Biochemist: The target is the ribonuclease P protein component from Clostridium acetobutylicum: MKENRIRKNAEFRRVYRKGKSFSNRLLVLYVYKNYILKDINRIGISVSKKVGKSVVRSRVKRLIGESYRLNSSNLKKGHDFVIIARTACNGKRYSDIEDSIKNLFNKAGLVIYDEKNIT

The starting nanobody, numbered sequentially, is: EVQLVESGGGLVQPGGSLRLSCTTSTSLSSLVEMGWYRQAPGKQRELVASIVVDGSKNYADSMKGRFTISRDNARNTVFLEMNNLTTEDTAVYYCNADQLGSRIEVNEYWGQGTQVTVSS

Predicted complex (target, then binder):
């Protein structure tokens, strides 16, 4: 399944200008509630130049996109997200990025929990 | 373009303190992360401390609680308070900022640097 992407610059800017921010060691997450697109979530992904050269940044961006795609089905709908990769993402594995994404969405209060899935 | 202007560097005796300032040409709320880096002669530039837009602070392990990063949003200024300085802290200290641009990209900015010299 393919994730929905923010495509308009004005919508991207709205997320980081008006949204709430959360961070951990690897990532920064901005969250904006979209009262028009209530049934989906959309994402924008960017990578700090401190992460490395273009090849390294492209790899990190792909890992974030893949992790979001595989872990977004249990998120509350109706939000626009922007995720920024921080310097520490250089050299990290998929599992590190995945743990970071899950942590951020939990920190933002966006995860829909089922008691069977907590462990 | 974001301009970063450092100040507060200088010569200080071992055990002394300095406070570095970095003033930006834009609102701090528009910056994803700001930080202080340093580079001693013959060494690579290294992170000292950073502050993220959500207020989270990060320090290099070698600073061991001697340094404090803070910000004043009203004055568009980030500070580095340095205490118990040693000769090993002698370096050029650089302010750095990451800005989300008008497109989905991160723009990086560096100040010119301010010299900190710790000598007896």
């Amino acid at each position: 399944m393919k994730e929905n992407r923010i495509r308009k610059n004005a919508e991207f800017r709205r997320v980081y200008r008006k949204g709430k921010s959360f961070s951990n060691r690897l990532l920064v997450l901005y969250v904006y509630k979209n009262y028009i697109l209530k049934d989906i979530n959309r994402i924008g992904i960017s990578v700090s130049k401190k992460v490395g050269k273009s090849v390294v940044r492209s790899r990190v961006k792909r890992l974030i996109g893949e992790s979001y795609r595989l872990n977004s089905s249990n998120l509350k709908k109706g939000h626009d997200f922007v995720i920024i990769a921080r310097t520490a993402c250089n050299g990290k594995r998929y599992s590190d990025i995945e743990d970071s994404i899950k942590n951020l969405f939990n920190k933002a209060g966006l995860v829909i929990y089922d008691e069977k899935n907590i462990t | 373009e974001v301009q970063l202007v450092e100040s507060g560097g200088g010569l200080v005796q071992p055990g002394g303190s300095l406070r570095l300032s970095c003033t930006t040409s834009t609102s701090l709320s528009s910056l994803v992360e700001m930080g202080w880096y340093r580079q001693a002669p013959g060494k690579q530039r290294e992170l000292v401390a950073s502050i993220v837009v959500d207020g989270s602070k990060n320090y290099a392990d070698s600073m061991k609680g001697r340094f404090t990063i803070s910000r004043d949003n009203a004055r568009n200024t980030v500070f580095l308070e340095m205490n118990n300085l040693t000769t090993e802290d002698t370096a050029v200290y650089y302010c750095n900022a990451d800005q989300l641009g008008s497109r989905i990209e991160v723009n990086e900015y560096w100040g010119q640097g301010t010299q900190v010299t710790v000598s007896s």

Structural biologist: Every structure and binding effect here comes from a prediction model, not from the bench.

Biochemist: Suppose someone swaps D54→E/S56→K/L100→I/G101→Y into the nanobody. Would that be an upgrade for binding?

Structural biologist: No, a large predicted downgrade. Originally, D54 and S56 in CDR2 hydrogen-bond to target S23, while L100 in CDR3 rests against target F12, Y16, Y30 and I84, and G101's backbone bonds to Y16. The variant finds no reliable placement, so no single replacement can be blamed. The starting design remains our template.

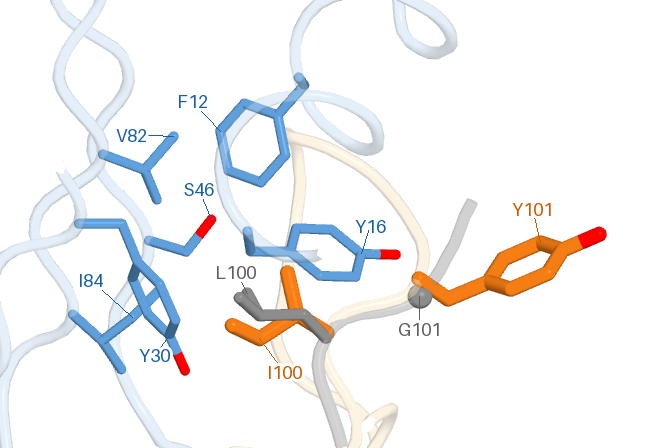
L100→I/G101→Y near target F12, Y16, Y30 and I84, with old side chains gray, new ones orange and target residues blue. Dashes in these pictures mark polar contacts in a single prediction; only those that persist from model to model count as bonds in the text.

Biochemist: Would I104→K/N107→W tighten or loosen the grip?

Structural biologist: Loosen it, the model says. In CDR3, I104 lies against target F12, G44, I45 and S46. Lysine keeps F12 and forms hydrogen bonds with target I6 and S46, but leaves G44 and I45. W107 makes no lasting contact. Either replacement could be responsible.

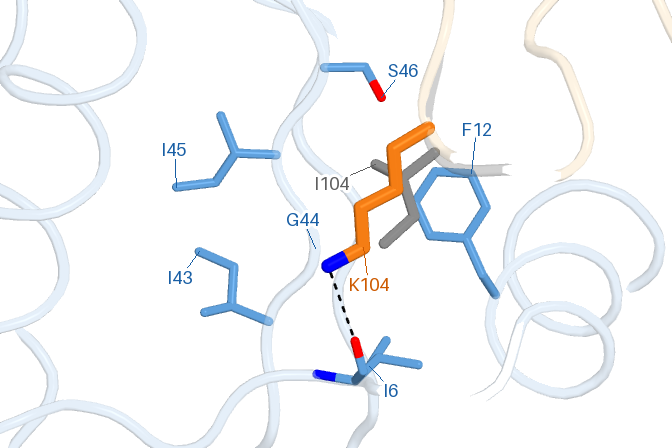
I104→K with target I6, F12, G44, I45 and S46.

Biochemist: Is the E105→M/E108→Q variant worth pursuing?

Structural biologist: No, it's predicted to bind far worse. Position 105 only grazes the target either way. Neutral Q108 still touches target K50 but cannot keep glutamate's salt bridge, a plausible cause.

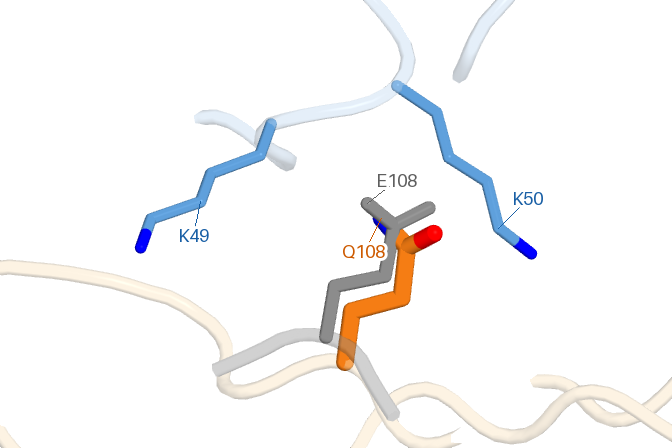
E108→Q beside target K49 and K50.

Biochemist: Would V53→Y/D54→W be an upgrade?

Structural biologist: No, a steep computed downgrade. V53 normally leans on target Y30, and D54 on the target's S21–S23 strand. The aromatic rings may be too bulky, but the modelled complex is too uncertain to tell.

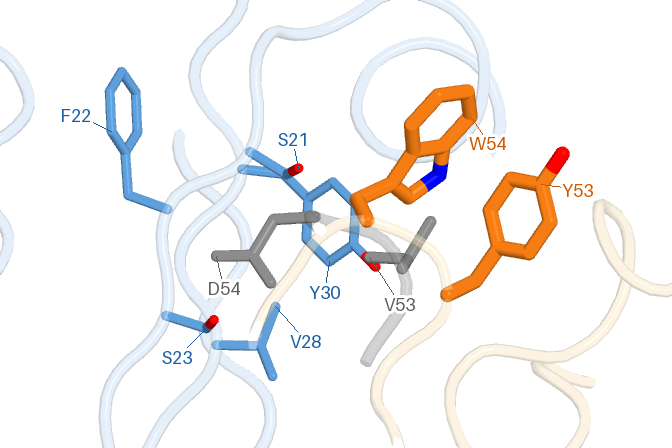
V53→Y/D54→W near target S21, F22, S23 and Y30.

Biochemist: Does I104→L tighten or loosen the hold?

Structural biologist: It's predicted to tighten it. Leucine keeps target F12, G44 and I45, reaches V82, and gains a backbone hydrogen bond to S46. Branching farther from the backbone probably lets it settle better against this sheet. This becomes the template.

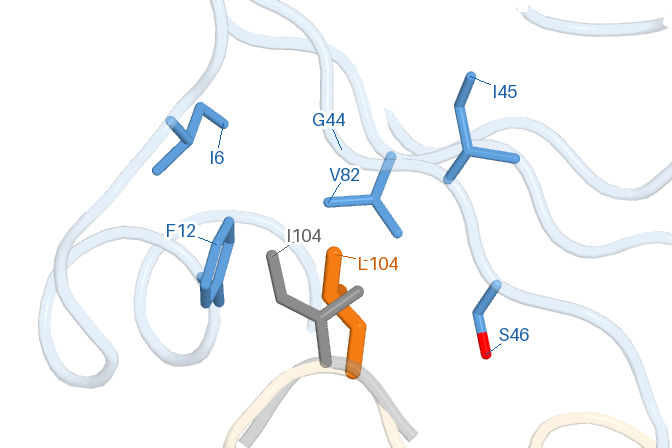
I104→L among target F12, G44, I45, S46 and V82.

Biochemist: Is D98→V/V106→N worth pursuing?

Structural biologist: No, its expected binding is much worse. In CDR3, D98 forms a hydrogen bond with target S48 and a salt bridge with K50; valine merely touches K50. N106 keeps valine's contact with target S48 and adds hydrogen bonds to S46 and V47, which apparently don't compensate.

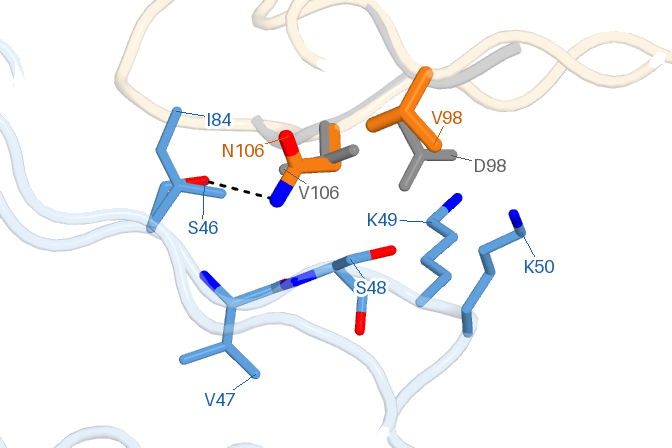
D98→V/V106→N with target S46, V47, S48 and K50.

Biochemist: Suppose we take V106→I/E108→Y. An upgrade?

Structural biologist: No, a major downgrade in the model. I106 touches target S48 as valine does. Y108 stays against target K50 without the salt bridge, again suggesting that charge matters here, though the binder's D98 also loses its bond to S48.

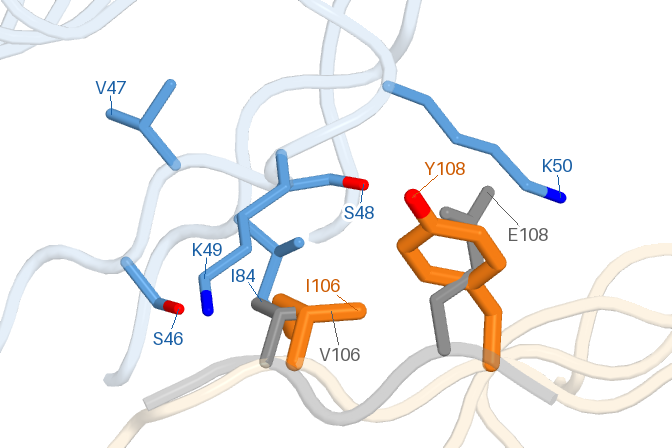
V106→I/E108→Y near target S48 and K50.

Biochemist: Would D54→L/N96→L/L104→I/E108→D tighten or loosen the grip?

Structural biologist: Loosen it greatly, by prediction. The new leucines give up hydrogen bonds to target S23 and K50, respectively. I104 retains only target F12, and the shorter D108 bonds to K50's backbone instead of pairing with its charge. The whole nanobody shifts, obscuring individual effects.

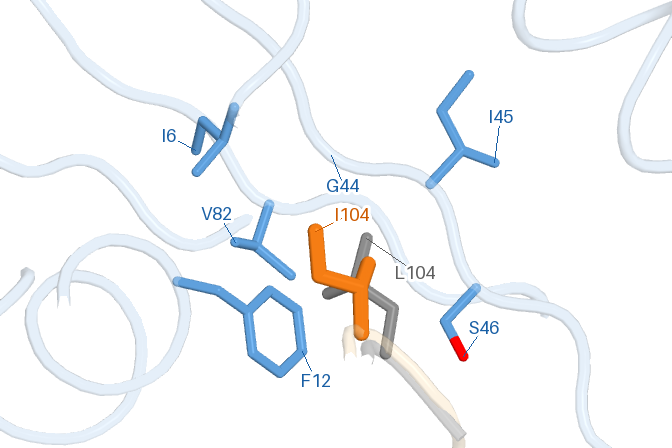
L104→I with target F12, G44, I45, S46 and V82.

Biochemist: Is V32→I/S56→F worth pursuing?

Structural biologist: Yes, it's predicted to bind better. In CDR1, V32 touches target V28, and the larger isoleucine also reaches Y16 and I84. F56 trades serine's hydrogen bond to target S23 for contact with N24 and R25. Both plausibly bury more surface, and they enter the template together.

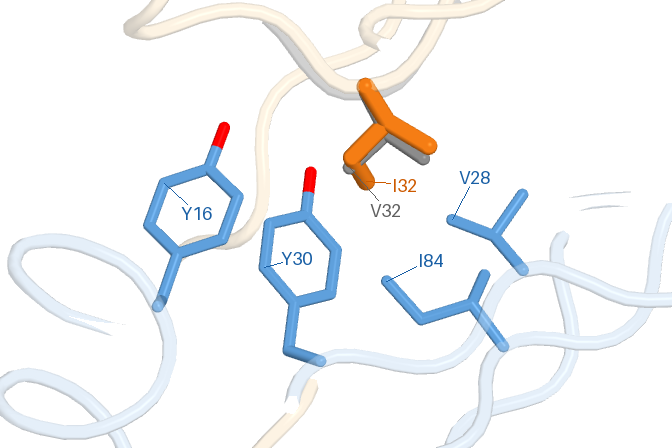
V32→I among target Y16, V28, Y30 and I84.

Biochemist: Would L31→R/I32→L/D54→S/G101→S be an upgrade?

Structural biologist: No, a large modelled downgrade. L32 exchanges target Y16 for Y30, and S54 bonds to target S23 but no longer to its backbone. Position 31 stays marginal, while S101 gains a backbone bond to target Y16. The losses at 32 and 54 are possible causes.

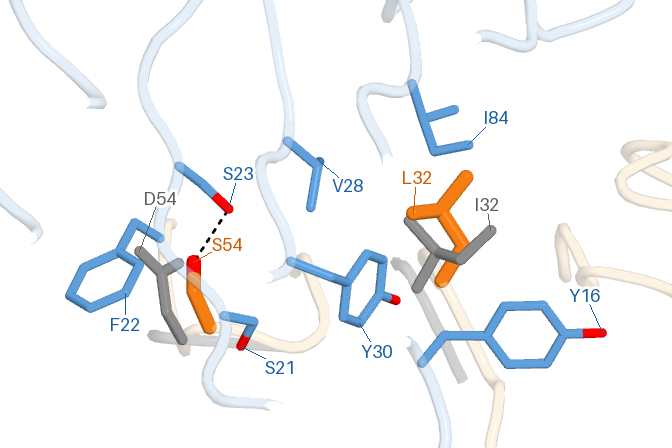
I32→L/D54→S with target Y16, F22, S23, V28 and Y30.

Biochemist: And I32→L/D54→E/N58→L/E105→V, tighter or looser?

Structural biologist: Much looser, as computed. E54 preserves aspartate's contacts, L58 in CDR2 picks up target R25, and V105 stays off the target. L32 loses target Y16 and V28 while gaining Y30, which makes it a suspect, though it isn't tested alone.

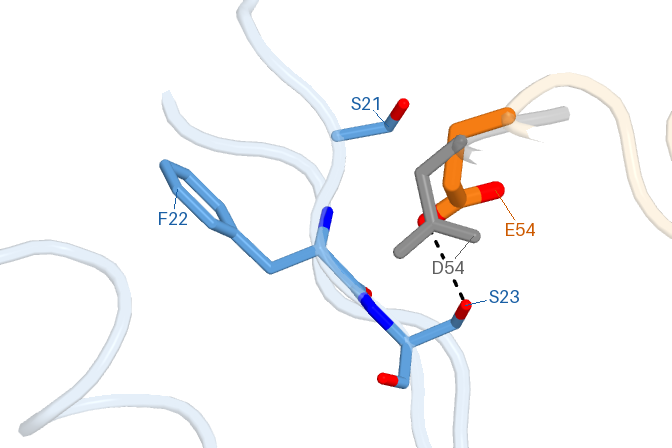
D54→E beside target S21, F22 and S23.

Biochemist: Is L104→K worth pursuing?

Structural biologist: Not for binding; the prediction is essentially unchanged. Lysine leaves target G44 but keeps F12 and the backbone bond to S46, while reaching N9 and R7's backbone. Its long carbon stem may stand in for leucine. That casts suspicion on W107 in the earlier pair, although the template differed. L104 stays.

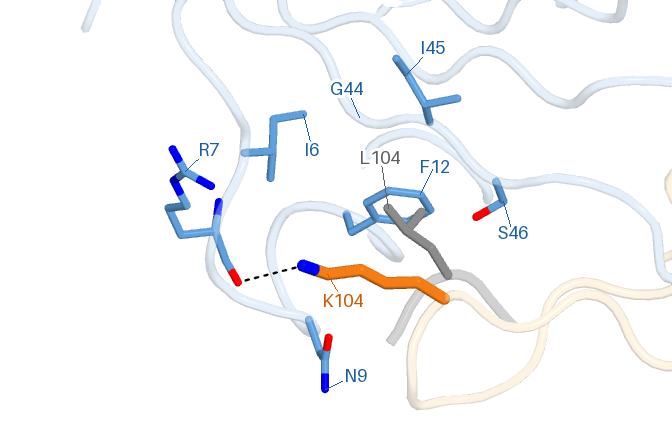
L104→K with target R7, N9, F12, G44 and S46.

Biochemist: Suppose someone makes S30→L/M34→V/N58→E/E105→I. An upgrade?

Structural biologist: Yes, a predicted upgrade. In CDR1, L30 keeps serine's backbone bond to target Y16 and adds contact with R17. N58 only skims target R86, whereas glutamate forms a salt bridge, and the binder's E108 regains its bridge to target K50. V34 and I105 make no steady contact. The credit can't be divided, and all four join the template.

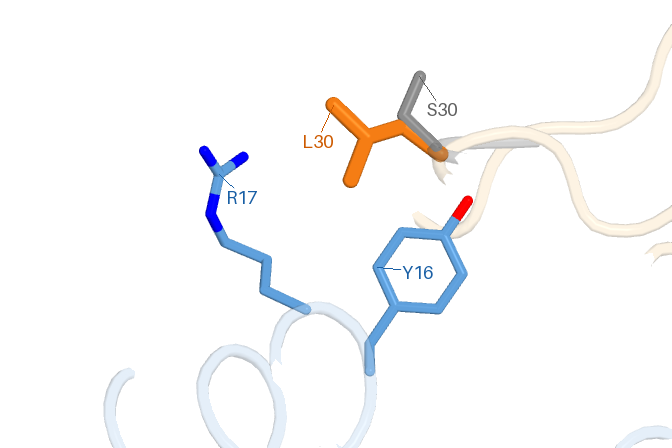
S30→L beside target Y16 and R17.

Biochemist: Would D54→E/L104→V tighten or loosen the grip?

Structural biologist: Loosen it sharply, the model suggests. E54 loses the bond to target S23's backbone. V104 drops target F12, G44 and V82 and only brushes S46, probably because it is too short.

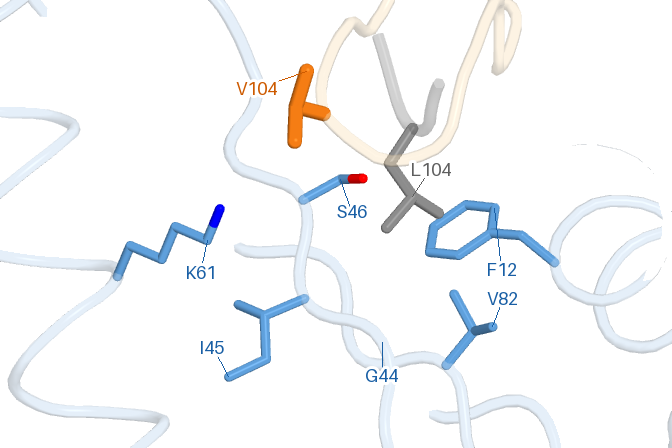
L104→V with target F12, G44, S46 and V82.

Biochemist: Is I32→A/V52→Y worth pursuing?

Structural biologist: No, predicted binding is far worse. Alanine would shrink the side chain covering target Y16, V28 and I84, and tyrosine might crowd the spot where CDR2's V52 meets target S23 and V28. That is conjecture, since no dependable binding arrangement emerges.

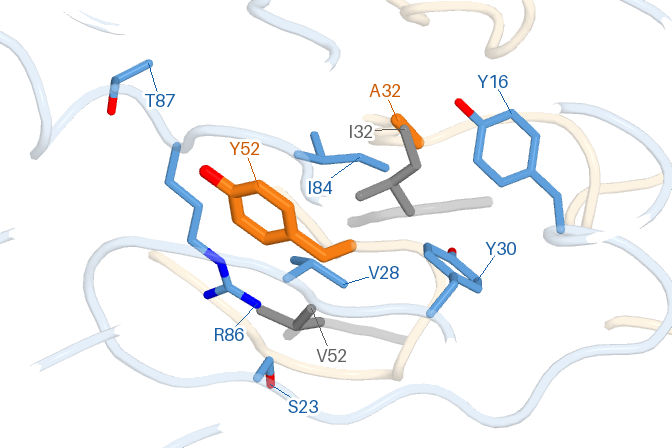
I32→A/V52→Y near target Y16, S23, V28 and I84.

Biochemist: Would I32→V/D54→G/F56→H/E108→D be an upgrade?

Structural biologist: No, a computed downgrade. V32 loses target Y16, G54 trades the bonds to target S23 for a backbone bond to S21, and D108 touches target K50 without a salt bridge. H56 keeps target N24 and R25 and adds S23, but the binder's E58 loses its bridge to target R86.

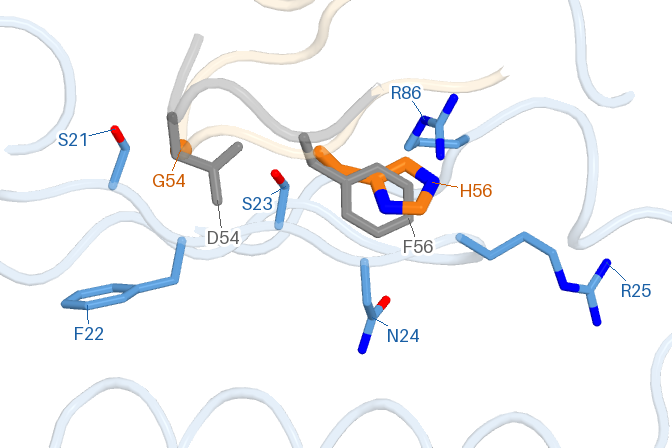
D54→G/F56→H with target S21, S23, N24 and R25.

Biochemist: Which design comes out best overall?

Structural biologist: The template carrying S30→L/V32→I/M34→V/S56→F/N58→E/I104→L/E105→I, which is predicted to bind far better than the start, with a confidently modelled interface.

Its sequence is: EVQLVESGGGLVQPGGSLRLSCTTSTSLSLLIEVGWYRQAPGKQRELVASIVVDGFKEYADSMKGRFTISRDNARNTVFLEMNNLTTEDTAVYYCNADQLGSRLIVNEYWGQGTQVTVSS

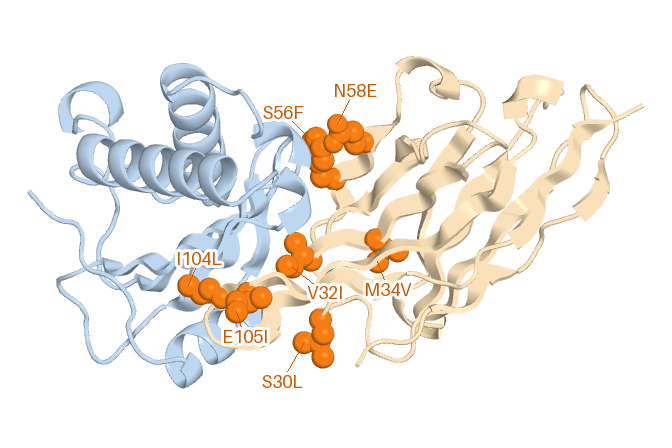
The final complex, with the target pale blue, the binder pale orange and side chains that differ from the start as orange spheres.

Biochemist: So what does this target want from a binder?

Structural biologist: The predictions favor acidic side chains facing its basic ones: D98 and E108 at target K50, with N96 hydrogen-bonding alongside, and E33 and E58 at target R86. They also favor keeping D54 against target S23. Every design replacing D54, D98 or E108 fares worse, though always with other replacements present.

Elsewhere they favor well-fitted nonpolar side chains: I32 over target Y16, V28 and I84, L30 and L100 around Y16, V52 and V53 at V28 and Y30, and F56 along N24 and R25. Position 104, beside target F12 and S46, has the cleanest evidence: leucine beats isoleucine, and lysine roughly matches leucine, suggesting a need for reach without branching near the backbone.

The models argue against shrinking 32 or 104, putting large rings at 52–54, and removing the acids around target K50, although those warnings rest on combined replacements.